Mutating a minibinder against YncA

The target is the L-amino acid N-acyltransferase YncA from Oscillospiraceae.

Target sequence: MTLREAAVGDLDSLLHLYLHLHETALPPEGEGLRAAWRQLLDDPGCHLIAVEEEGCILASCTCYLLPNLTRGARPFALVENVVTHPAHRRRDCATACLRRAEEIARRAGCYKIMLMSGARDEGTLSFYREAGFDSGEKTAFIRRL

Starting minibinder: MKEKDKKKLEKFVKELKKEGFKVEEAKVRELKKDKGGLAYPISILTAVVTKEVKGKKGKEEKRVTLRYFADFKISIKEFIRRQIEFLESE

Here is the predicted structure of the unmutated complex.
């Protein structure tokens, strides 16, 4: 099991994995998708973390380091797109992704690392709590654009 | 390349041409998927295509790469319809 950041050749594998987040169909790879992919790979504040085994990406998360002027001008981290293959018992891979995101955030001087989950099932909620995330500290508000 | 993949790729190209795509390149690629703890190959039908579409900014010719994952649950025809919808929504 190899824990690494995504490289340019990983797009197909990541898009396939993302079907487990949002299902159905992904957009064509036009100028928009290619620009977003390059932006993610080139941004030093974006860490697209993947767990790989024998050429198979088993899990991924994206860690964004966000500049900040409060809390002693310390940045904070936001984690998105936490996903694993639906293979049974791959929660260790997702844990490894989150631990790497935390390590990156600490090294960057972040005062916190946060994520938001739309999940309602106790299994998913318990997973994040065991990984050290508190769901009671803040309230999330979302407006679709 | 498996015989099933060659036939699916041929169908993919044929359906794309029916929908007005100009197909520049089409091939089968592989990626690995975990299944029961073992890495398992799946096929990706890929095509570099051009199509004139009427988007939000009027008519334009778009050149894109399409990816159909062979383990995908929707048909090639339905996949192509959704790709056209994405292109038209831009």
């Amino acid at each position: 099991m190899t824990l690494r950041e995504a490289a340019v050749g990983d797009l197909d594998s990541l898009l396939h994995l993302y079907l487990h987040l949002h299902e159905t169909a992904l957009p064509p790879e036009g100028e928009g998708l290619r620009a977003a992919w390059r932006q993610l790979l080139d941004d030093p504040g974006c860490h697209l973390i993947a767990v790989e085994e024998e050429g198979c990406i088993l899990a991924s998360c994206t860690c964004y380091l966000l500049p900040n002027l409060t809390r002693g001008a310390r940045p904070f981290a936001l984690v998105e797109n936490v996903v694993t293959h639906p293979a049974h018992r791959r929660r260790d891979c997702a844990t490894a992704c989150l631990r790497r995101a935390e390590e990156i955030a600490r090294r960057a001087g972040c005062y916190k690392i946060m994520l938001m989950s739309g999940a309602r099932d106790e299994g998913t909620l318990s997973f994040y709590r065991e990984a050290g995330f508190d769901s009671g500290e803040k309230t999330a508000f979302i407006r679709r654009l | 390349m498996k015989e099933k993949d060659k036939k699916k790729l041929e169908k993919f190209v044929k359906e794309l041409k029916k929908e007005g795509f100009k197909v520049e390149e089409a091939k089968v690629r592989e990626l690995k998927k975990d299944k029961g703890g073992l890495a398992y190959p799946i096929s990706i039908l890929t095509a570099v295509v051009t199509k004139e579409v009427k988007g939000k900014k009027g008519k334009e010719e778009k050149r894109v790469t399409l990816r159909y994952f062979a383990d995908f649950k929707i048909s090639i025809k339905e996949f192509i319809r959704r790709q056209i919808e994405f292109l038209e929504s831009e």

All structures and binding outcomes here are computed predictions, not measurements.

The first candidate makes the mutation D34L in the binder's first strand, where the aspartate rests against the target's L58. The change is predicted to be helpful. Leucine keeps that contact, reaches the target's E53, E54, C56 and H88, and hydrogen-bonds to H88 through its backbone. A nonpolar side chain probably suits this patch better than a negative charge beside glutamates. D34L is carried forward.

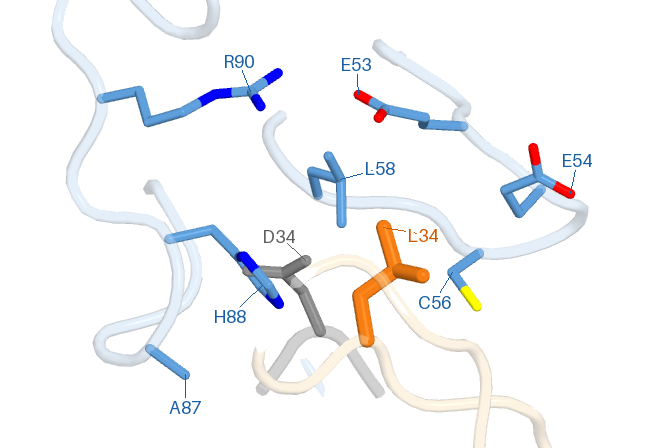
D34L, with the old side chain in gray, the new one in orange and target residues including E53, C56, L58 and H88 in blue. Only one of the repeated predictions is pictured each time, with dashes for its possible hydrogen bonds; a bond that most other predictions lack is treated as absent in the text.

Next comes A39K in the second strand, where alanine only grazes the target's E54 and C56. It is predicted to be very harmful. The lysine hydrogen-bonds to the backbone of E54, while elsewhere the binder's T65 stops packing against the target's E29. The binder may shift to accommodate it, though these contacts hardly explain so large a drop.

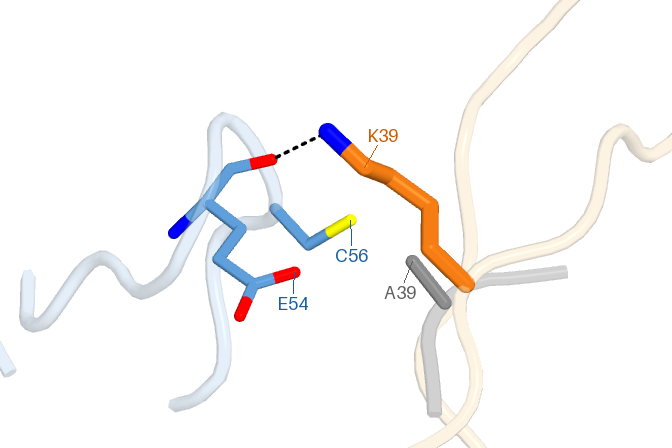
A39K beside the target's E54 and C56.

Another candidate pairs R29M with T65H. The binder's R29, in the first strand, forms a salt bridge with the target's D12, and T65, in the third, lies against the target's E29 with a hydrogen bond between their backbones. Together the mutations are predicted to be severely harmful. No reliable bound arrangement emerges, and the lost charge, the bulkier histidine or both could be responsible.

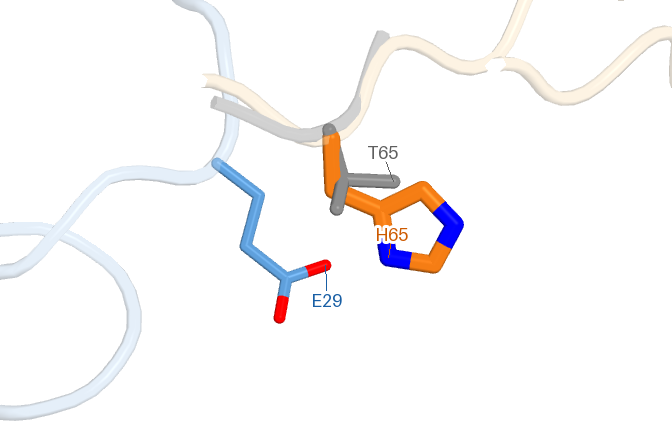
T65H laid onto the earlier design's pose, near the target's E29.

K32Q changes a first-strand lysine that brushes the target's E54, G55 and C56. The prediction is that this is harmful. Glutamine still skims G55 and C56 but no longer reaches E54, so the positive charge may have offered a loose attraction to that glutamate.

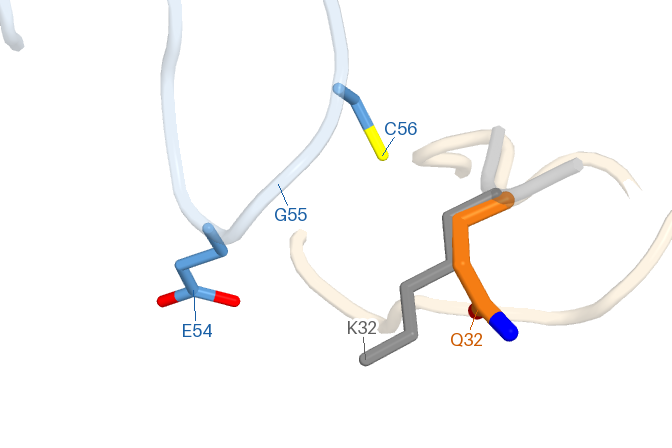
K32Q with the target's E54, G55 and C56.

K32F replaces the same lysine, this time alongside Q83I in the second helix, where glutamine hydrogen-bonds to the backbone of the target's L26 and leans on its P28. This pair is predicted to be highly harmful, and the binder can no longer be placed with confidence. Isoleucine's side chain cannot make that hydrogen bond and phenylalanine has no charge, but their effects cannot be separated.

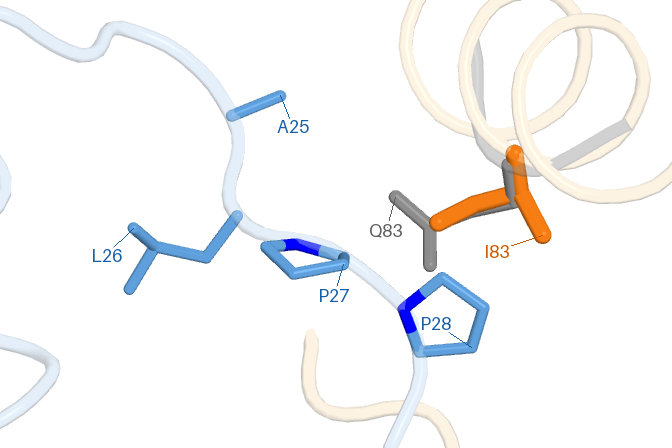
Q83I laid onto the earlier design's pose, with the target's A25 through P28.

Q83Y alone puts an aromatic ring at that contact with the target's L26 and P28. It is predicted to be very harmful. Tyrosine meets the target's P28 and E29 but makes no bond to L26. Meanwhile the binder's V64 loses touch with P28 and E29, and its T65 loses the backbone bond to E29. The ring probably crowds the third strand away from this target loop.

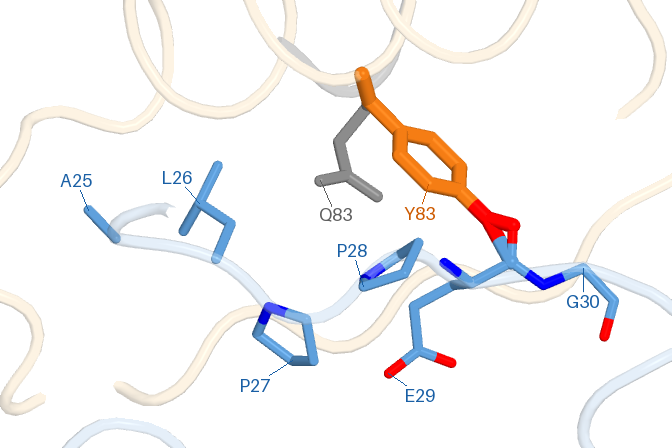
Q83Y alongside the target's A25 through G30.

The next candidate combines K33V and A39K. In the first strand, K33 lies against the target's H85, while A39 sits just within reach of the target's E54 and C56. The combination is predicted to be very helpful. Valine keeps the H85 contact, and the new lysine both bonds to the backbone of E54 and settles against E54 and C56, although the binder's L31 loses contact with the target's D12.

Since A39K alone is predicted to be very harmful, the valine makes the difference when K39 is present. Perhaps a short, strand-favoring residue lets that lysine seat itself. K33V is not tried alone, so its independent effect is unknown. Both mutations join D34L in the best design so far.

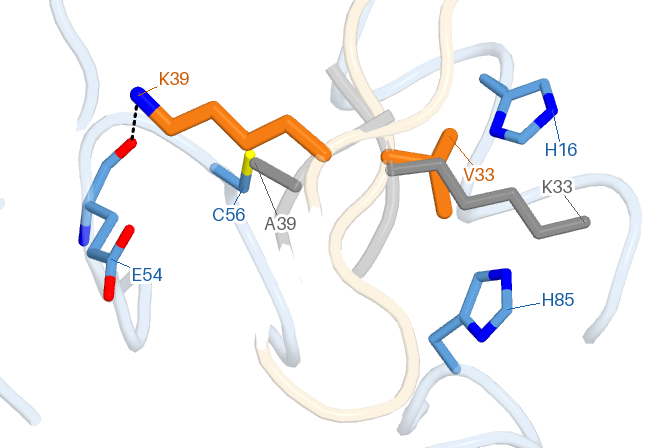
K33V and A39K with the target's H16, E54, C56 and H85.

R29K alters the binder's salt bridge partner for the target's D12. The swap is predicted to be harmless, leaving the design about level with the best so far. Lysine forms the same bridge, suggesting that either positive side chain will serve. With nothing gained, arginine stays.

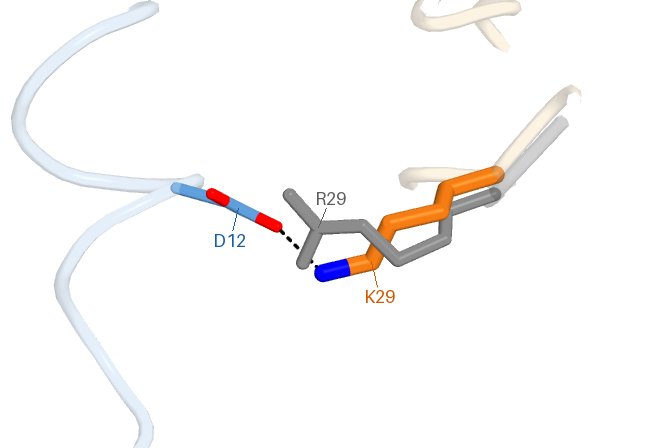
R29K next to the target's D12.

In the second helix, R82Q replaces an arginine that hydrogen-bonds to the target's T24 and rests on its A25. This is predicted to be harmless but brings no gain, so it is not kept. Glutamine loses the bond and only brushes A25, which suggests these contacts contribute little.

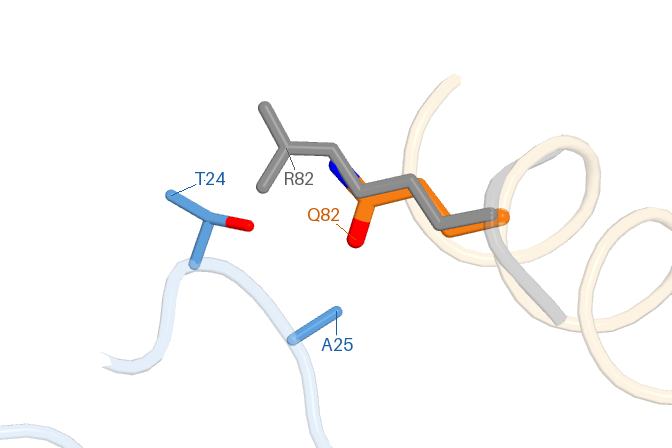
R82Q near the target's T24 and A25.

L66A and L87F together change leucines in the third strand and second helix, both touching the target's P28. The result is predicted to be strongly harmful. Neither new residue holds a consistent target contact, and the binder's V64 and T65 stop packing against the target's E29. Shrinking one leucine while enlarging the other probably distorts the nonpolar surface around the proline, though either mutation might dominate.

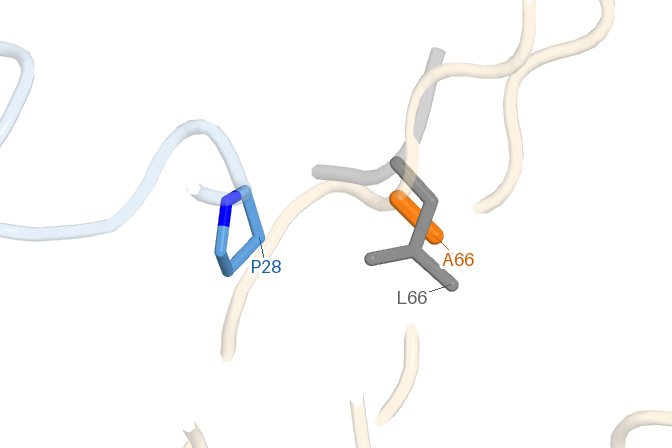
L66A beside the target's P28.

R82T puts a short, branched side chain in place of the arginine that meets the target's T24 and A25. The prediction is harmless, with no appreciable change. Threonine keeps the A25 contact without the bond to T24, again suggesting that the bond is dispensable. The best design so far retains R82.

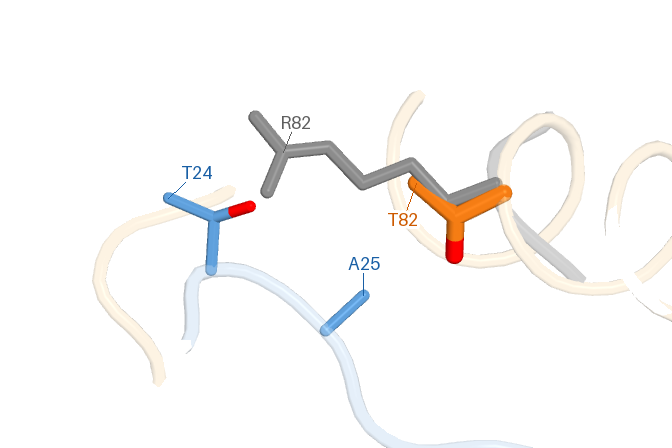
R82T with the target's T24 and A25.

L34F enlarges the first-strand leucine that sits among the target's E53, C56, L58 and H88. It is predicted to be harmful. The ring touches all of these plus E54, but the backbone bond to H88 disappears. The binder's V33 also leaves the target's H85, while its I42 picks up the target's H16. The extra bulk seems to nudge the strand out of place.

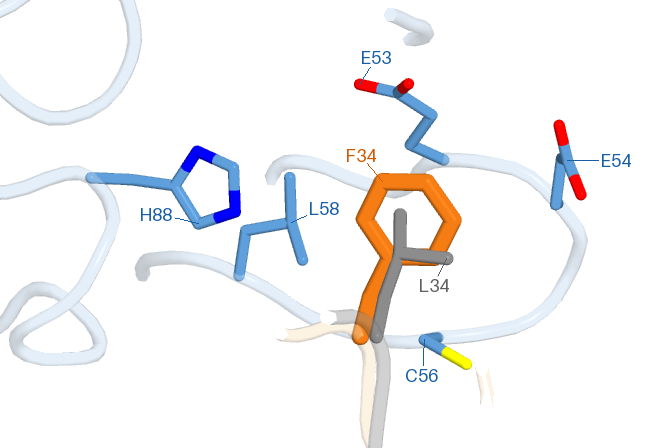
L34F among the target's E53, E54, C56, L58 and H88.

R67F and F86I arrive together. The binder's R67, in the third strand, lies along the target's L11 and L15 and forms salt bridges with its D12 and E29. F86, in the second helix, covers the target's A25 through P28. This candidate is predicted to be severely harmful and has no dependable binding pose. Lost salt bridges and reduced coverage of the loop are both plausible causes.

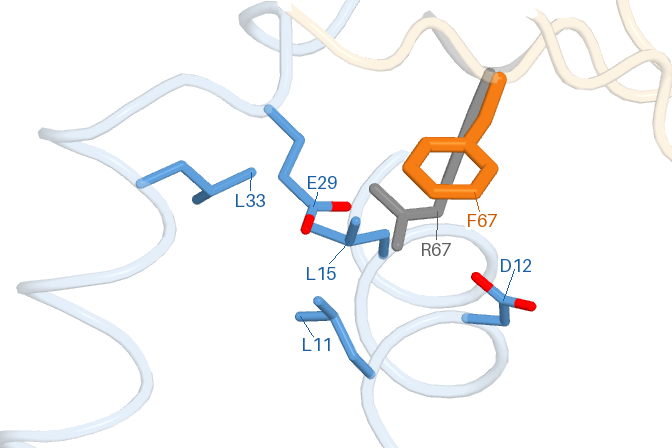
R67F laid onto the earlier design's pose, with target residues including L11, D12, L15 and E29.

K39W replaces the second-strand lysine that contacts the target's E54 and C56 and bonds to the E54 backbone. Tryptophan is predicted to be very harmful here. It touches the target's E53, E54 and C56 without that bond. The binder's V33 loses the target's H85, and its I42 gains the target's H16. A large neutral ring is probably a poor substitute for a flexible positive charge on this acidic edge.

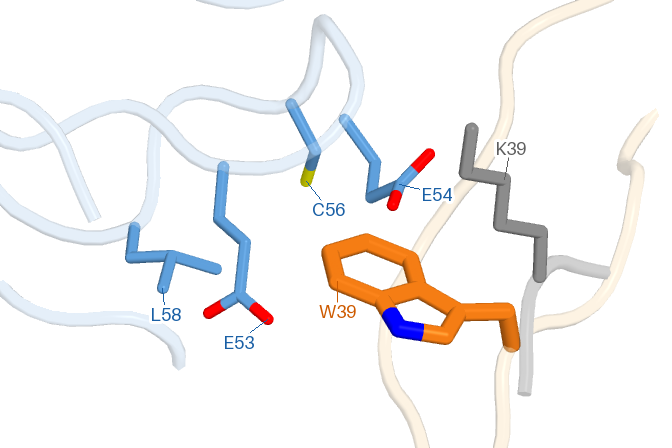
K39W near the target's E53, E54, C56 and L58.

Another candidate combines F12L, at a first-helix position with no stable target contact, and L34D, which restores aspartate where leucine meets the target's E53, C56, L58 and H88. The pair is predicted to be highly harmful. Aspartate touches L58 and H88 and hydrogen-bonds with the target's H85 and H88, but brings its negative charge close to E53. Neighboring binder contacts rearrange, with V33 leaving H85 and K39 losing its bond to the target's E54. Repulsion would fit the earlier D34L result, although F12L could also disturb the binder's own fold.

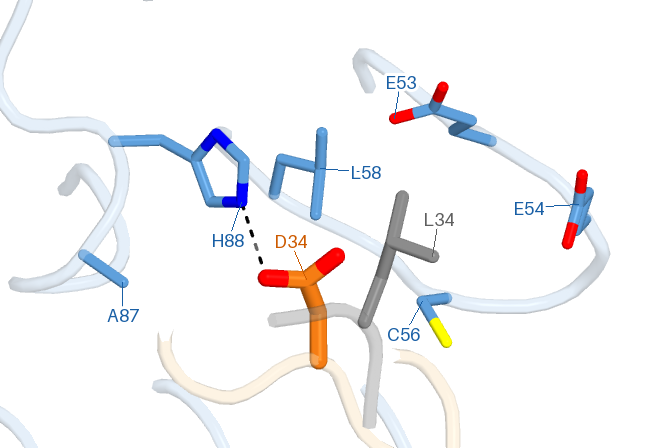
L34D with target residues including E53, E54, L58 and H88.

R67N changes only the arginine that spans the target's L11 and L15 and pairs with its D12 and E29. It is predicted to be very harmful, leaving the binder's placement uncertain. Asparagine is short and neutral, so it presumably supplies neither the reach nor the charge.

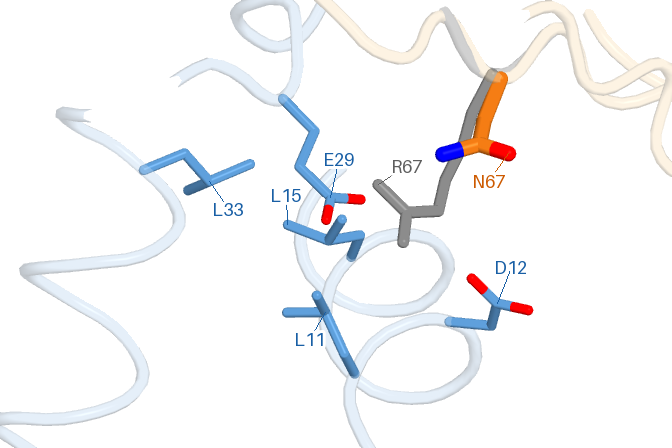
R67N laid onto the earlier design's pose, near the target's L11, D12, L15 and E29.

R67H offers those same target leucines and acidic residues a histidine. This too is predicted to be severely harmful, with no trustworthy pose. Histidine is shorter than arginine and mostly uncharged at neutral pH, so the same explanation fits every replacement tried here.

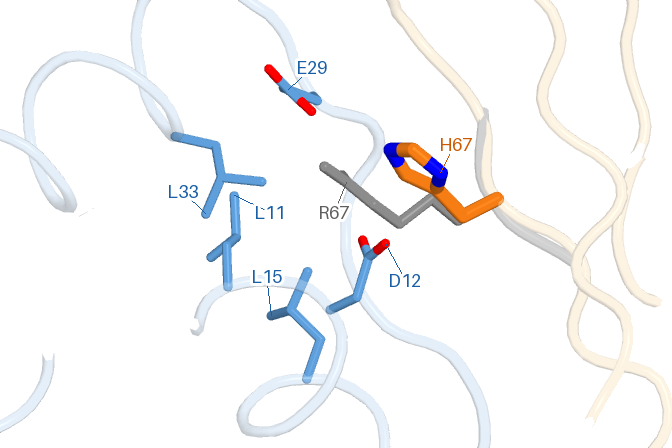
R67H laid onto the earlier design's pose, beside the target's L11, D12, L15 and E29.

The best design overall carries K33V, D34L and A39K. It is predicted to be far better than the starting design, and its interface is modelled with confidence.

Final sequence: MKEKDKKKLEKFVKELKKEGFKVEEAKVRELKVLKGGLKYPISILTAVVTKEVKGKKGKEEKRVTLRYFADFKISIKEFIRRQIEFLESE

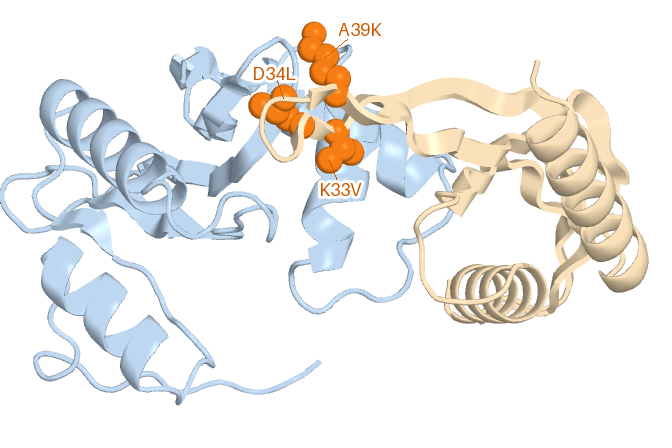
The whole final complex, with the target in pale blue, the binder in pale orange and the side chains changed by K33V, D34L and A39K as orange spheres.

Against this target, the predictions favor positive charge facing the acidic residues. Binder position 67 appears to need arginine, which lies along the target's L11 and L15 while bridging its D12 and E29. Binder position 29 accepts arginine or lysine, and position 32 prefers lysine to glutamine. Around the target's E53, E54, C56, H85 and H88, the favored binder residues are a medium-sized nonpolar leucine at 34, and valine at 33 together with lysine at 39.

At the target loop around P28, the predictions favor keeping the binder's hydrogen-bonding Q83, the backbone bond from T65 and the nonpolar L66, F86 and L87, although only Q83 among these is mutated alone. The binder's F69, D71 and F72 cover the target's L15, H16 and L19 in the model but are untested, while position 82 tolerates smaller polar residues. The changes to avoid, by these predictions, are a negative charge at binder position 34, aromatic bulk at 34, 39 or 83, lysine at 39 while 33 is still lysine, and a shorter, neutral side chain at 67.